The target, Mini-ribonuclease 3 from Bacillota: MEQNQAPLCDRGQIQMLAYAYMGDALYDAFVRDRLIRRHPGETAHQLHLRAVRVVRCGAQAKTALGILDSLTPQERDIFRRGRNAKSPTVPKNADVGEYRLATGFEALLGYLHLHGNGERLQEILALCEAQGWEDE

The starting binder, a nanobody of 115 residues: QVQLVESGGGLVQAGGSLRLSCAASGFDSRYGAMAWYRQAPGKEREWVAAIALSTGFTKYADSVKGRFTISRDNAKNTVYLQMNSLKPEDTAVYYCYVSSRGFYWGQGTQVTVSA

Co-folded model of the target and the binder:
């Protein structure tokens, strides 16, 4: 009797949203690392307030647009496919366009990580930071 | 320990040129981004230009596009900012910035553009 679970395989939209799932964690960790180093005397609550301004969908959307031209053709394809991935729901009170841009951005980060492109991932994150997060 | 040393600042007449250098040591320069920022008296520090170290991709603030060029000499681990057609509004302290596994600022170099 075959098991009830199908393998998690390369099935289009689900695969892109899984990359975004990973990318969300990667970006959050990078942002926290940089904010802690910039503000070593602040409480976790103060750091959290700073981080939210950087990692929310609107901020991620602006960040992604700022580095779009730095992407290779393959990276642009992954970003576009992540942006266009069909999500069952968009979070309440979210701008749909910003949510989709943020999802594309996170899918790119997750893809680079899961495919062993860690050095390129770090370079993209560095470009995002180098453009300024508004919050010094 | 990462160190960034800027040089090339000075006094120049409007319409003139300067070339800033940022010599970097103590980090792997294959990956990451380097940037130039500037700060005029009484103003917030502002981004000027950035370069991706692995690809050489460059990006510029609108206020300097077409006049400034960021470049890198891989052999010398040095980033340059060629500033042409300088204006009095370009007067500022210019800072080198690197972002990779960490982030680091240079001490700055003064650029003064006289009318």
């Amino acid at each position: 009797m075959e098991q009830n679970q199908a393998p998690l395989c390369d099935r289009g939209q689900i695969q892109m949203l899984a990359y975004a799932y990973m990318g969300d964690a990667l970006y959050d960790a990078f942002v926290r690392d940089r904010l802690i180093r910039r503000h070593p005397g602040e409480t976790a609550h103060q750091l959290h307030l700073r981080a939210v301004r950087v990692v929310r969908c609107g901020a991620q959307a602006k960040t992604a647009l700022g580095i779009l031209d730095s992407l290779t053709p393959q990276e642009r394809d992954i970003f576009r496919r992540g942006r266009n991935a069909k999500s069952p729901t968009v979070p309440k009170n979210a701008d749909v366009g910003e949510y989709r841009l943020a999802t594309g951005f996170e899918a790119l980060l997750g893809y680079l990580h899961l495919h062993g492109n860690g050095e390129r991932l770090q370079e993209i994150l560095a470009l995002c930071e180098a453009q300024g997060w508004e919050d010094e | 320990q990462v160190q960034l040393v800027e040089s090339g600042g000075g006094l120049v007449q409007a319409g003139g040129s300067l070339r800033l250098s940022c010599a970097a040591s103590g980090f792997d320069s294959r990956y990451g981004a380097m940037a130039w920022y500037r700060q005029a008296p009484g103003k917030e520090r502002e981004w000027v230009a950035a370069i991706a170290l692995s690809t050489g991709f460059t990006k510029y603030a609108d206020s300097v596009k077409g006049r400034f060029t960021i470049s890198r000499d891989n052999a010398k681990n040095t980033v340059y900012l060629q500033m042409n057609s300088l204006k009095p509004e370009d007067t500022a302290v210019y800072y080198c910035y690197v972002s990779s596994r960490g982030f680091y600022w240079g001490q700055g170099t003064q650029v003064t553009v006289s009318a």

The site was largely helical. On the target, the stretch from Glu119 to Gln131 offered the nonpolar side chains of Ala126, Leu127 and Ala130, flanked by acidic Glu123 and Glu129. Arg34, Arg37 and Arg38 formed a basic edge, and Gly66 to Ser70 formed another border. The nanobody's CDR1 and CDR2 loops lay around target Glu123 and Leu127, while CDR3 reached Glu129 and the arginines.

Residues are numbered sequentially along each chain, not by an antibody scheme. Every structure and binding outcome described here came from computation, with no experimental measurement. Each round made replacements in the best design so far, called the reference, and was judged against it.

## Round 1: F57R

With F57R in CDR2, the nanobody was predicted to bind far worse. Phe57 had rested against target Asp69 and Ser70, whereas the arginine variant could not be placed reliably. A positive charge might seem to suit a nearby aspartate, but the result suggested that the aromatic ring mattered more.

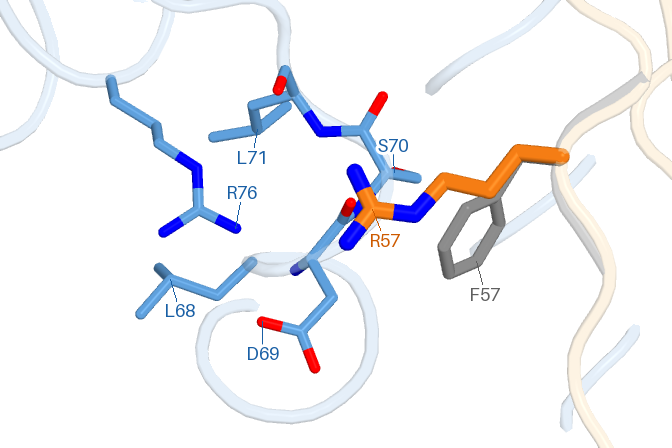
F57R overlaid on the earlier pose near target Asp69, Ser70 and Arg76, with the old side chain gray, the new one orange and target residues blue. Each close-up shows one of several predicted models, with close polar atoms joined by dashes; some don't hold up in repeat predictions, and the text doesn't count them.

## Round 2: S100R

The CDR3 replacement S100R was predicted to destabilize the complex. The backbone of Ser100 had hydrogen-bonded to target Arg34, and no dependable binding arrangement emerged for the variant. Its long side chain may have crowded the loop, perhaps with added repulsion from that arginine.

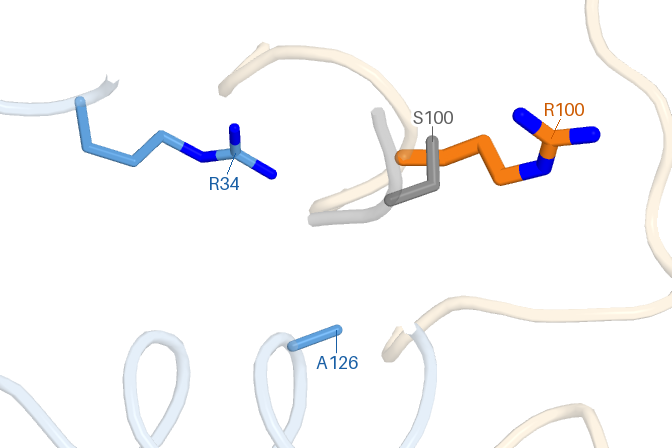
S100R superimposed on the earlier pose, with target Arg34 and Ala126.

## Round 3: F57W

F57W was predicted to be advantageous, and the variant became the reference. Trp57 kept the contacts with target Asp69 and Ser70 and also reached Ile67 and Leu127. The larger ring system probably helped by covering nonpolar surface between the two helical segments.

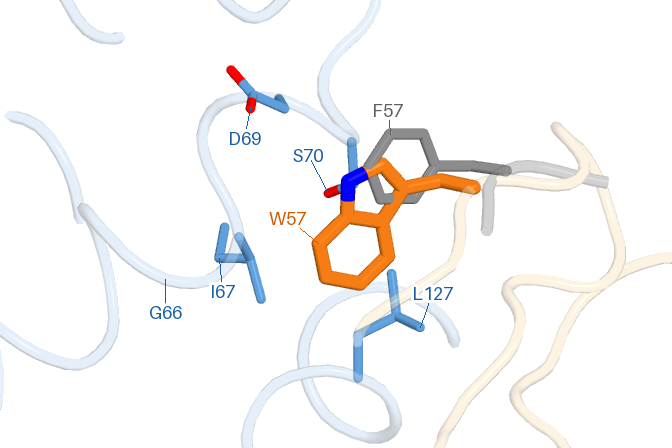
F57W beside target Ile67, Asp69, Ser70 and Leu127.

## Round 4: K59R

K59R, in CDR2, was predicted to be severely damaging. Lys59 had lain against target Gly66 and hydrogen-bonded to its backbone and to Gln131. Arginine touched both residues and kept the bond to Gln131, but lost the one to Gly66. Since the charge was unchanged, lysine's compact amino group apparently fitted this spot better than a broad guanidinium group.

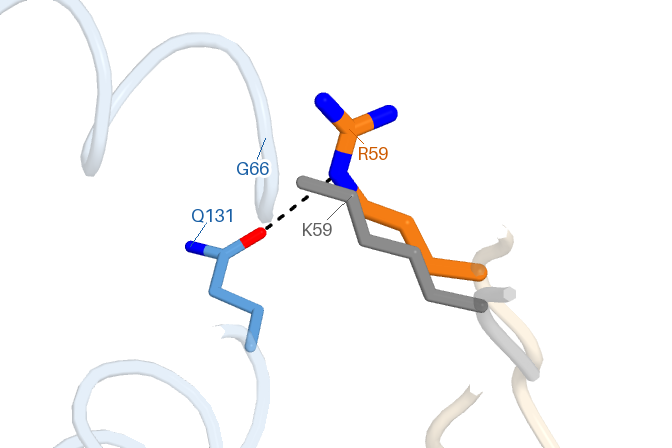
K59R with target Gly66 and Gln131.

## Round 5: G32L

The variant carrying G32L in CDR1 was predicted to bind worse. Gly32 had made a backbone hydrogen bond to target Glu123, but leucine found no lasting partner. Binder Tyr31 also lost its packing against that glutamate, Ser54 its backbone bond to it, and Lys59 its bond to target Gln131. Adding a side chain seemed to disturb both CDR1 and CDR2.

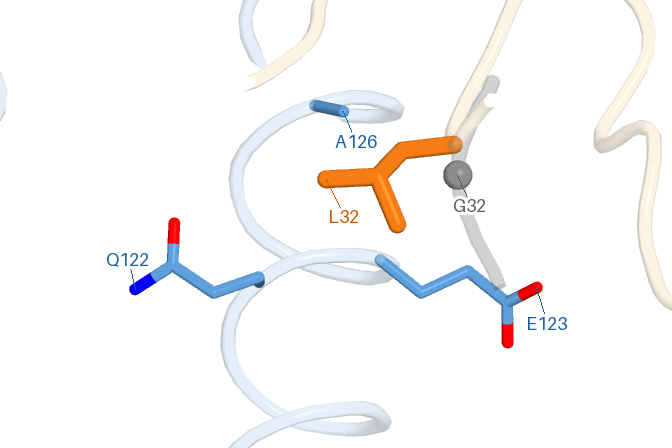
G32L near target Gln122, Glu123 and Ala126.

## Round 6: R101S

R101S in CDR3 was predicted to be tolerated, leaving binding essentially unchanged. Arg101 had only grazed target Arg34, and serine made similarly faint contact with Arg34 and Gln122. Neither side chain appeared to contribute much, and the reference kept its arginine.

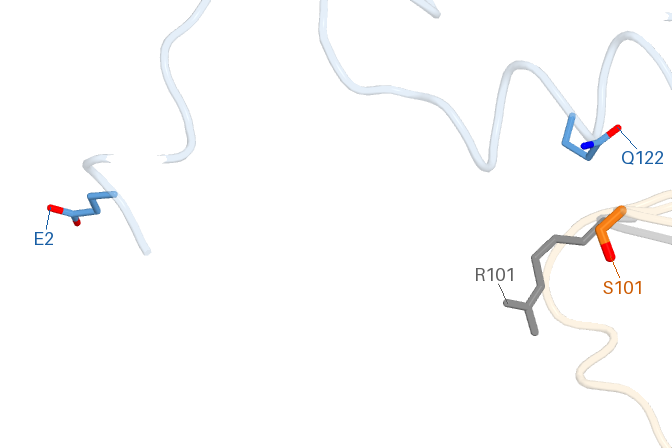
R101S with target Glu2 and Gln122.

## Round 7: S99D

S99D, also in CDR3, was predicted to destabilize the complex. Ser99 had hydrogen-bonded to both Arg34 and Glu129 of the target while resting on Ala126. Aspartate kept that packing and formed a salt bridge with Arg34, but brought its negative charge close to Glu129. Binder Lys59 also lost its bond to target Gln131. A neutral hydroxyl, able to donate and accept hydrogen bonds, probably suited a position between opposite charges better.

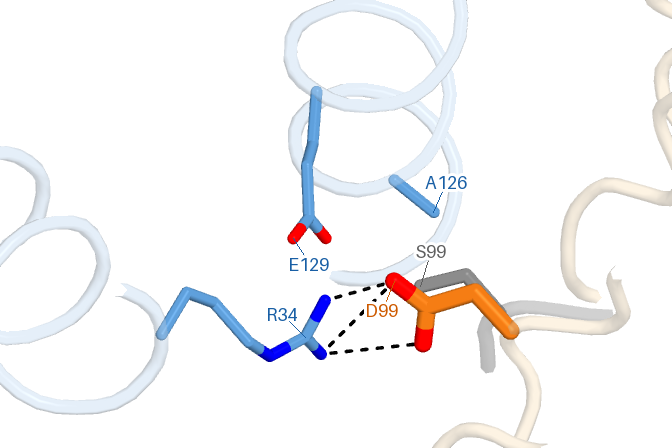
S99D among target Arg34, Ala126 and Glu129.

## Round 8: T55I

Worse binding was predicted for T55I in CDR2. Thr55 had brushed target Arg120, and isoleucine came only marginally into contact with Ser70, Arg120 and Glu123. These faint contacts did not explain the decline.

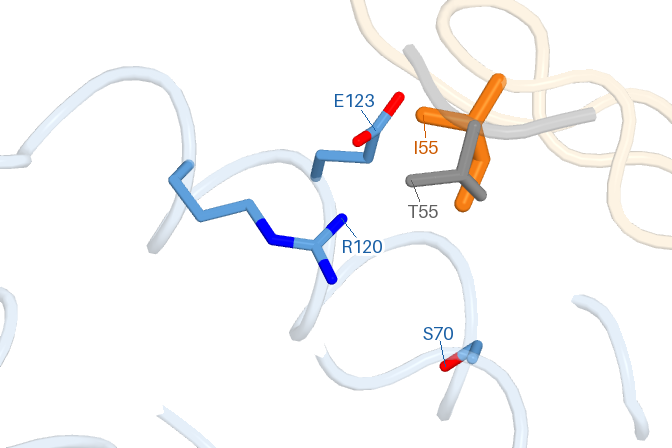
T55I near target Ser70, Arg120 and Glu123.

## Round 9: A35E/L53V/R101H

A35E/L53V/R101H changed all three CDRs and was predicted to be highly damaging. Binder Ala35, Leu53 and Arg101 had made glancing contact with target Ala130, Glu123 and Arg34, respectively, and the variant's position on the target was uncertain. Putting a charged glutamate beside the nonpolar patch was one plausible cause, but the effects of the replacements could not be separated.

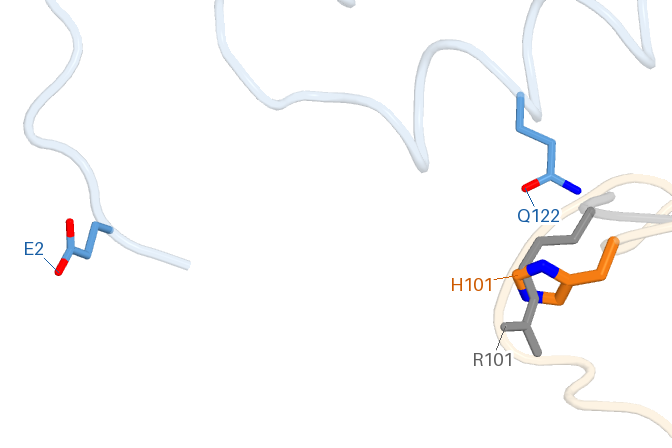
R101H with target Glu2 and Gln122.

## Round 10: F103A

With F103A in CDR3, the nanobody was predicted to bind better. Phe103 had leaned on target Arg34 and Arg37. Alanine touched only Arg34, but the backbone of neighboring binder Gly102 gained a hydrogen bond to that arginine. Removing the ring may have let the loop settle more favorably. Ala103 joined Trp57 in the reference.

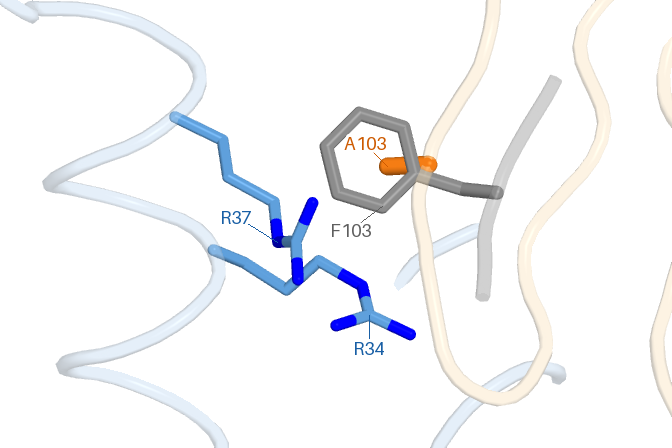
F103A beside target Arg34 and Arg37.

## Round 11: G32D

G32D was predicted to be damaging. The backbone bond from Gly32 to target Glu123 disappeared, along with those from binder Leu53 and Ser54 and the packing of Tyr31 on the same glutamate. Aspartate made no persistent contact in return. Charge repulsion may have contributed, although the similar result with leucine pointed to a lack of room.

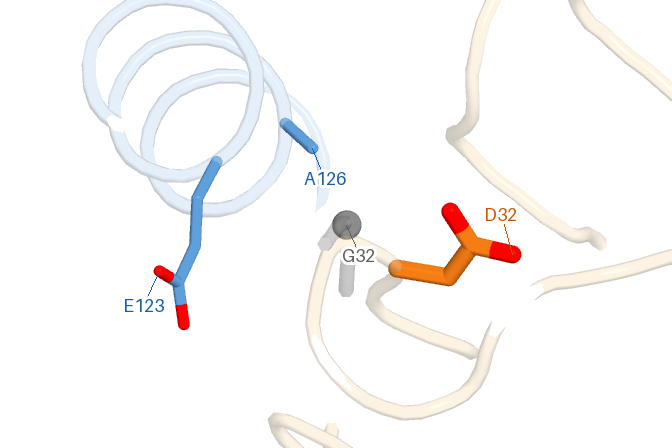
G32D near target Glu123 and Ala126.

## Round 12: S54G/S99D/S100K

Together, S54G/S99D/S100K were predicted to destabilize the complex greatly. All three serines had formed hydrogen bonds with the target: Ser54 with Glu123, Ser99 with Arg34 and Glu129, and Ser100 through its backbone with Arg34. The variant yielded no trustworthy pose. S99D had already been unfavorable alone, but each replacement's share in this larger loss remained unknown.

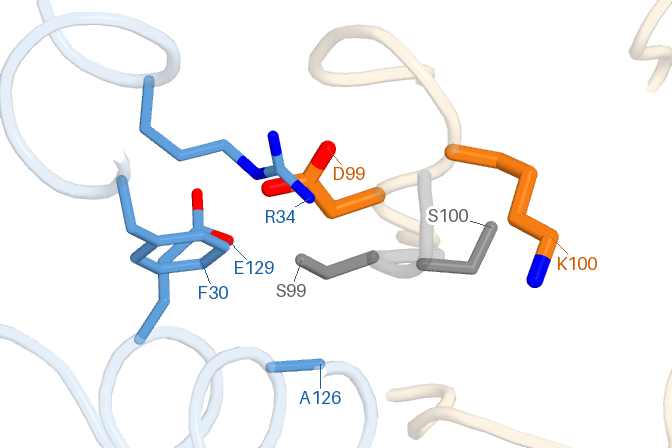
S99D and S100K laid over the earlier pose, with target Phe30, Arg34, Ala126 and Glu129.

## Round 13: W57F/G102N/A103G

The W57F/G102N/A103G variant was predicted to bind much worse. The broad packing of Trp57 gave way to a slight touch on target Gly66. Binder Asn102 and Gly103 scarcely reached target Arg34, although the backbone of binder Arg101 now bonded to it. Binder Gly32 also lost its bond to target Glu123. Undoing F57W probably cost something, but the CDR3 changes could have contributed too.

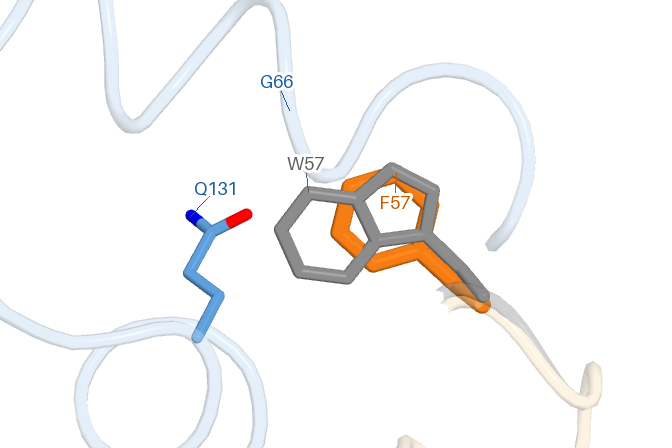
W57F with target Gly66 and Gln131, the old binder superimposed on the new pose.

## Round 14: G32S

G32S was predicted to destabilize the complex. Serine only skimmed target Ala126, and target Glu123 again lost its backbone bonds from binder positions 32, 53 and 54 and its packing with Tyr31. A new hydrogen bond from that tyrosine to target Glu119 evidently did not compensate. With even a small side chain unfavorable, the position seemed to need glycine's size or backbone freedom.

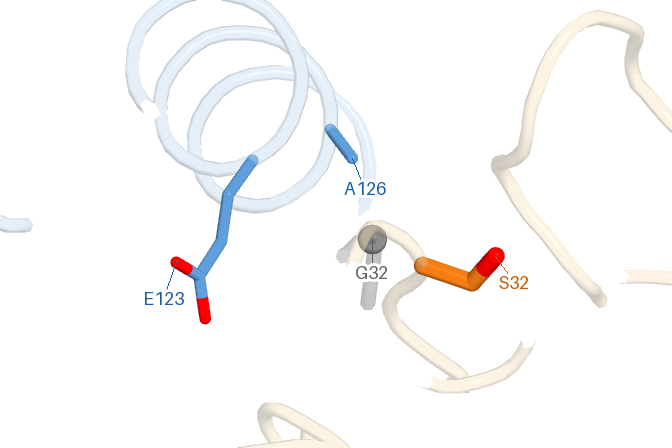
G32S near target Glu123 and Ala126.

## Round 15: S100Y

S100Y gave a nanobody predicted to bind worse. Tyrosine lay against target Gln122, and the backbone bond to target Arg34 was lost. Elsewhere, binder Lys59 gained packing on target Gln131, and binder Arg101 formed a salt bridge with target Glu119. These gains apparently counted for less than the loop arrangement that serine allowed.

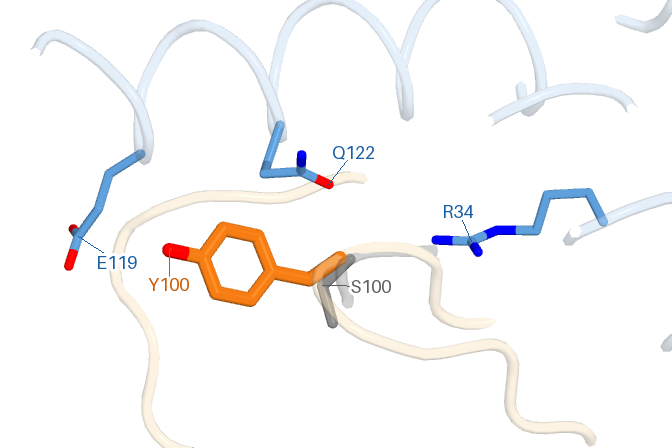
S100Y with target Arg34, Glu119 and Gln122.

## Round 16: A103P

A103P was predicted to be damaging. Proline contacted target Arg37 as well as Arg34, much as phenylalanine had, but binder Gly102 lost its backbone bond to Arg34. Binder Tyr31 also ceased to rest on target Glu123. Proline's constrained backbone may have prevented the loop shape available with alanine.

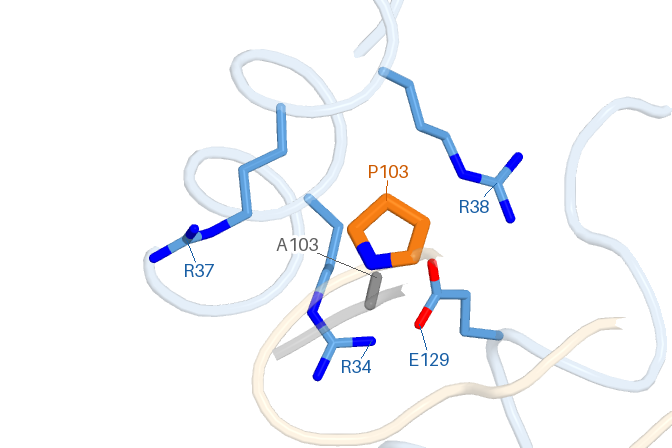
A103P near target Arg34, Arg37, Arg38 and Glu129.

## Round 17: D28T/Y97W/R101S

D28T/Y97W/R101S was predicted to stabilize the complex, and all three replacements entered the reference. In CDR3, Tyr97 had hydrogen-bonded to target Arg38 and Glu129 and packed against the latter. Tryptophan gave up those bonds and covered both Glu129 and Ala130. Binder position 28 in CDR1 had no consistent contact before or after, position 101 remained peripheral, and Gly102 lost its bond to target Arg34. Broader packing by Trp97 was a plausible explanation, particularly as R101S had been neutral earlier, but no variant isolated it.

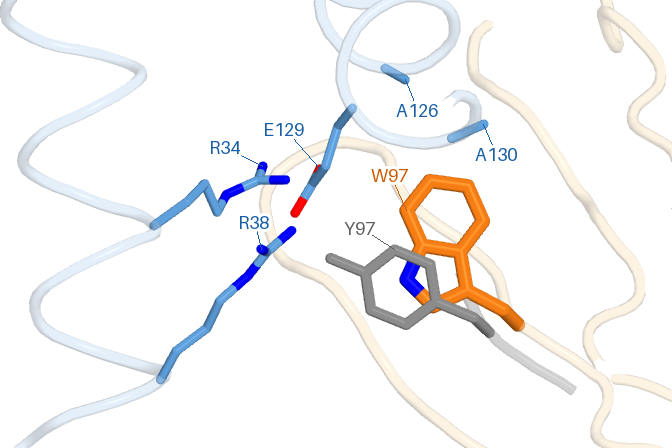
Y97W among target Arg34, Arg38, Ala126, Glu129 and Ala130.

## The resulting design

The best design overall: QVQLVESGGGLVQAGGSLRLSCAASGFTSRYGAMAWYRQAPGKEREWVAAIALSTGWTKYADSVKGRFTISRDNAKNTVYLQMNSLKPEDTAVYYCWVSSSGAYWGQGTQVTVSA

It carried D28T/F57W/Y97W/R101S/F103A and was predicted to bind far better than the starting nanobody, with moderate confidence in the modelled interface.

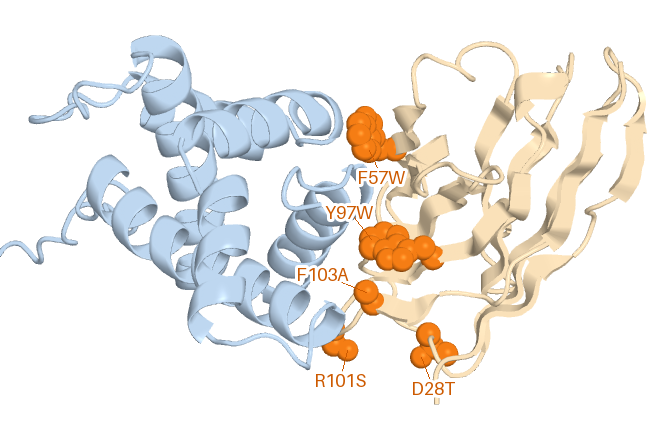
The whole final complex, with the target pale blue, the binder pale orange and side chains that differ from the start shown as orange spheres.

The predictions favored a binder that surrounded target Glu123 with backbone hydrogen bonds from Gly32, Leu53 and Ser54, supported by the Ser54 hydroxyl and the Tyr31 ring. Glycine was preferred to every alternative tried at position 32. At the other polar sites, they favored neutral Ser99 between target Arg34 and Glu129, small Ser100 with its backbone bonded to Arg34, and Lys59 reaching target Gly66 and Gln131.

The target's nonpolar patch of Ala126, Leu127 and Ala130 was covered by binder Ala33, Ala52 and framework Trp47, while framework Tyr37 bonded to the backbone of target Ala130. Around this patch, the predictions favored tryptophan at binder position 57 and, less certainly, at 97. Alanine was preferred at 103, whereas 101 accepted either arginine or serine.

The computed results argued against arginine at binder positions 57 or 59, a negative charge at 99, bulky residues at 100, phenylalanine or proline at 103, and isoleucine at 55. Overall, they favored broader aromatic packing beside the nonpolar patch, provided that the binder's small loop residues kept their hold on target Glu123 and Arg34.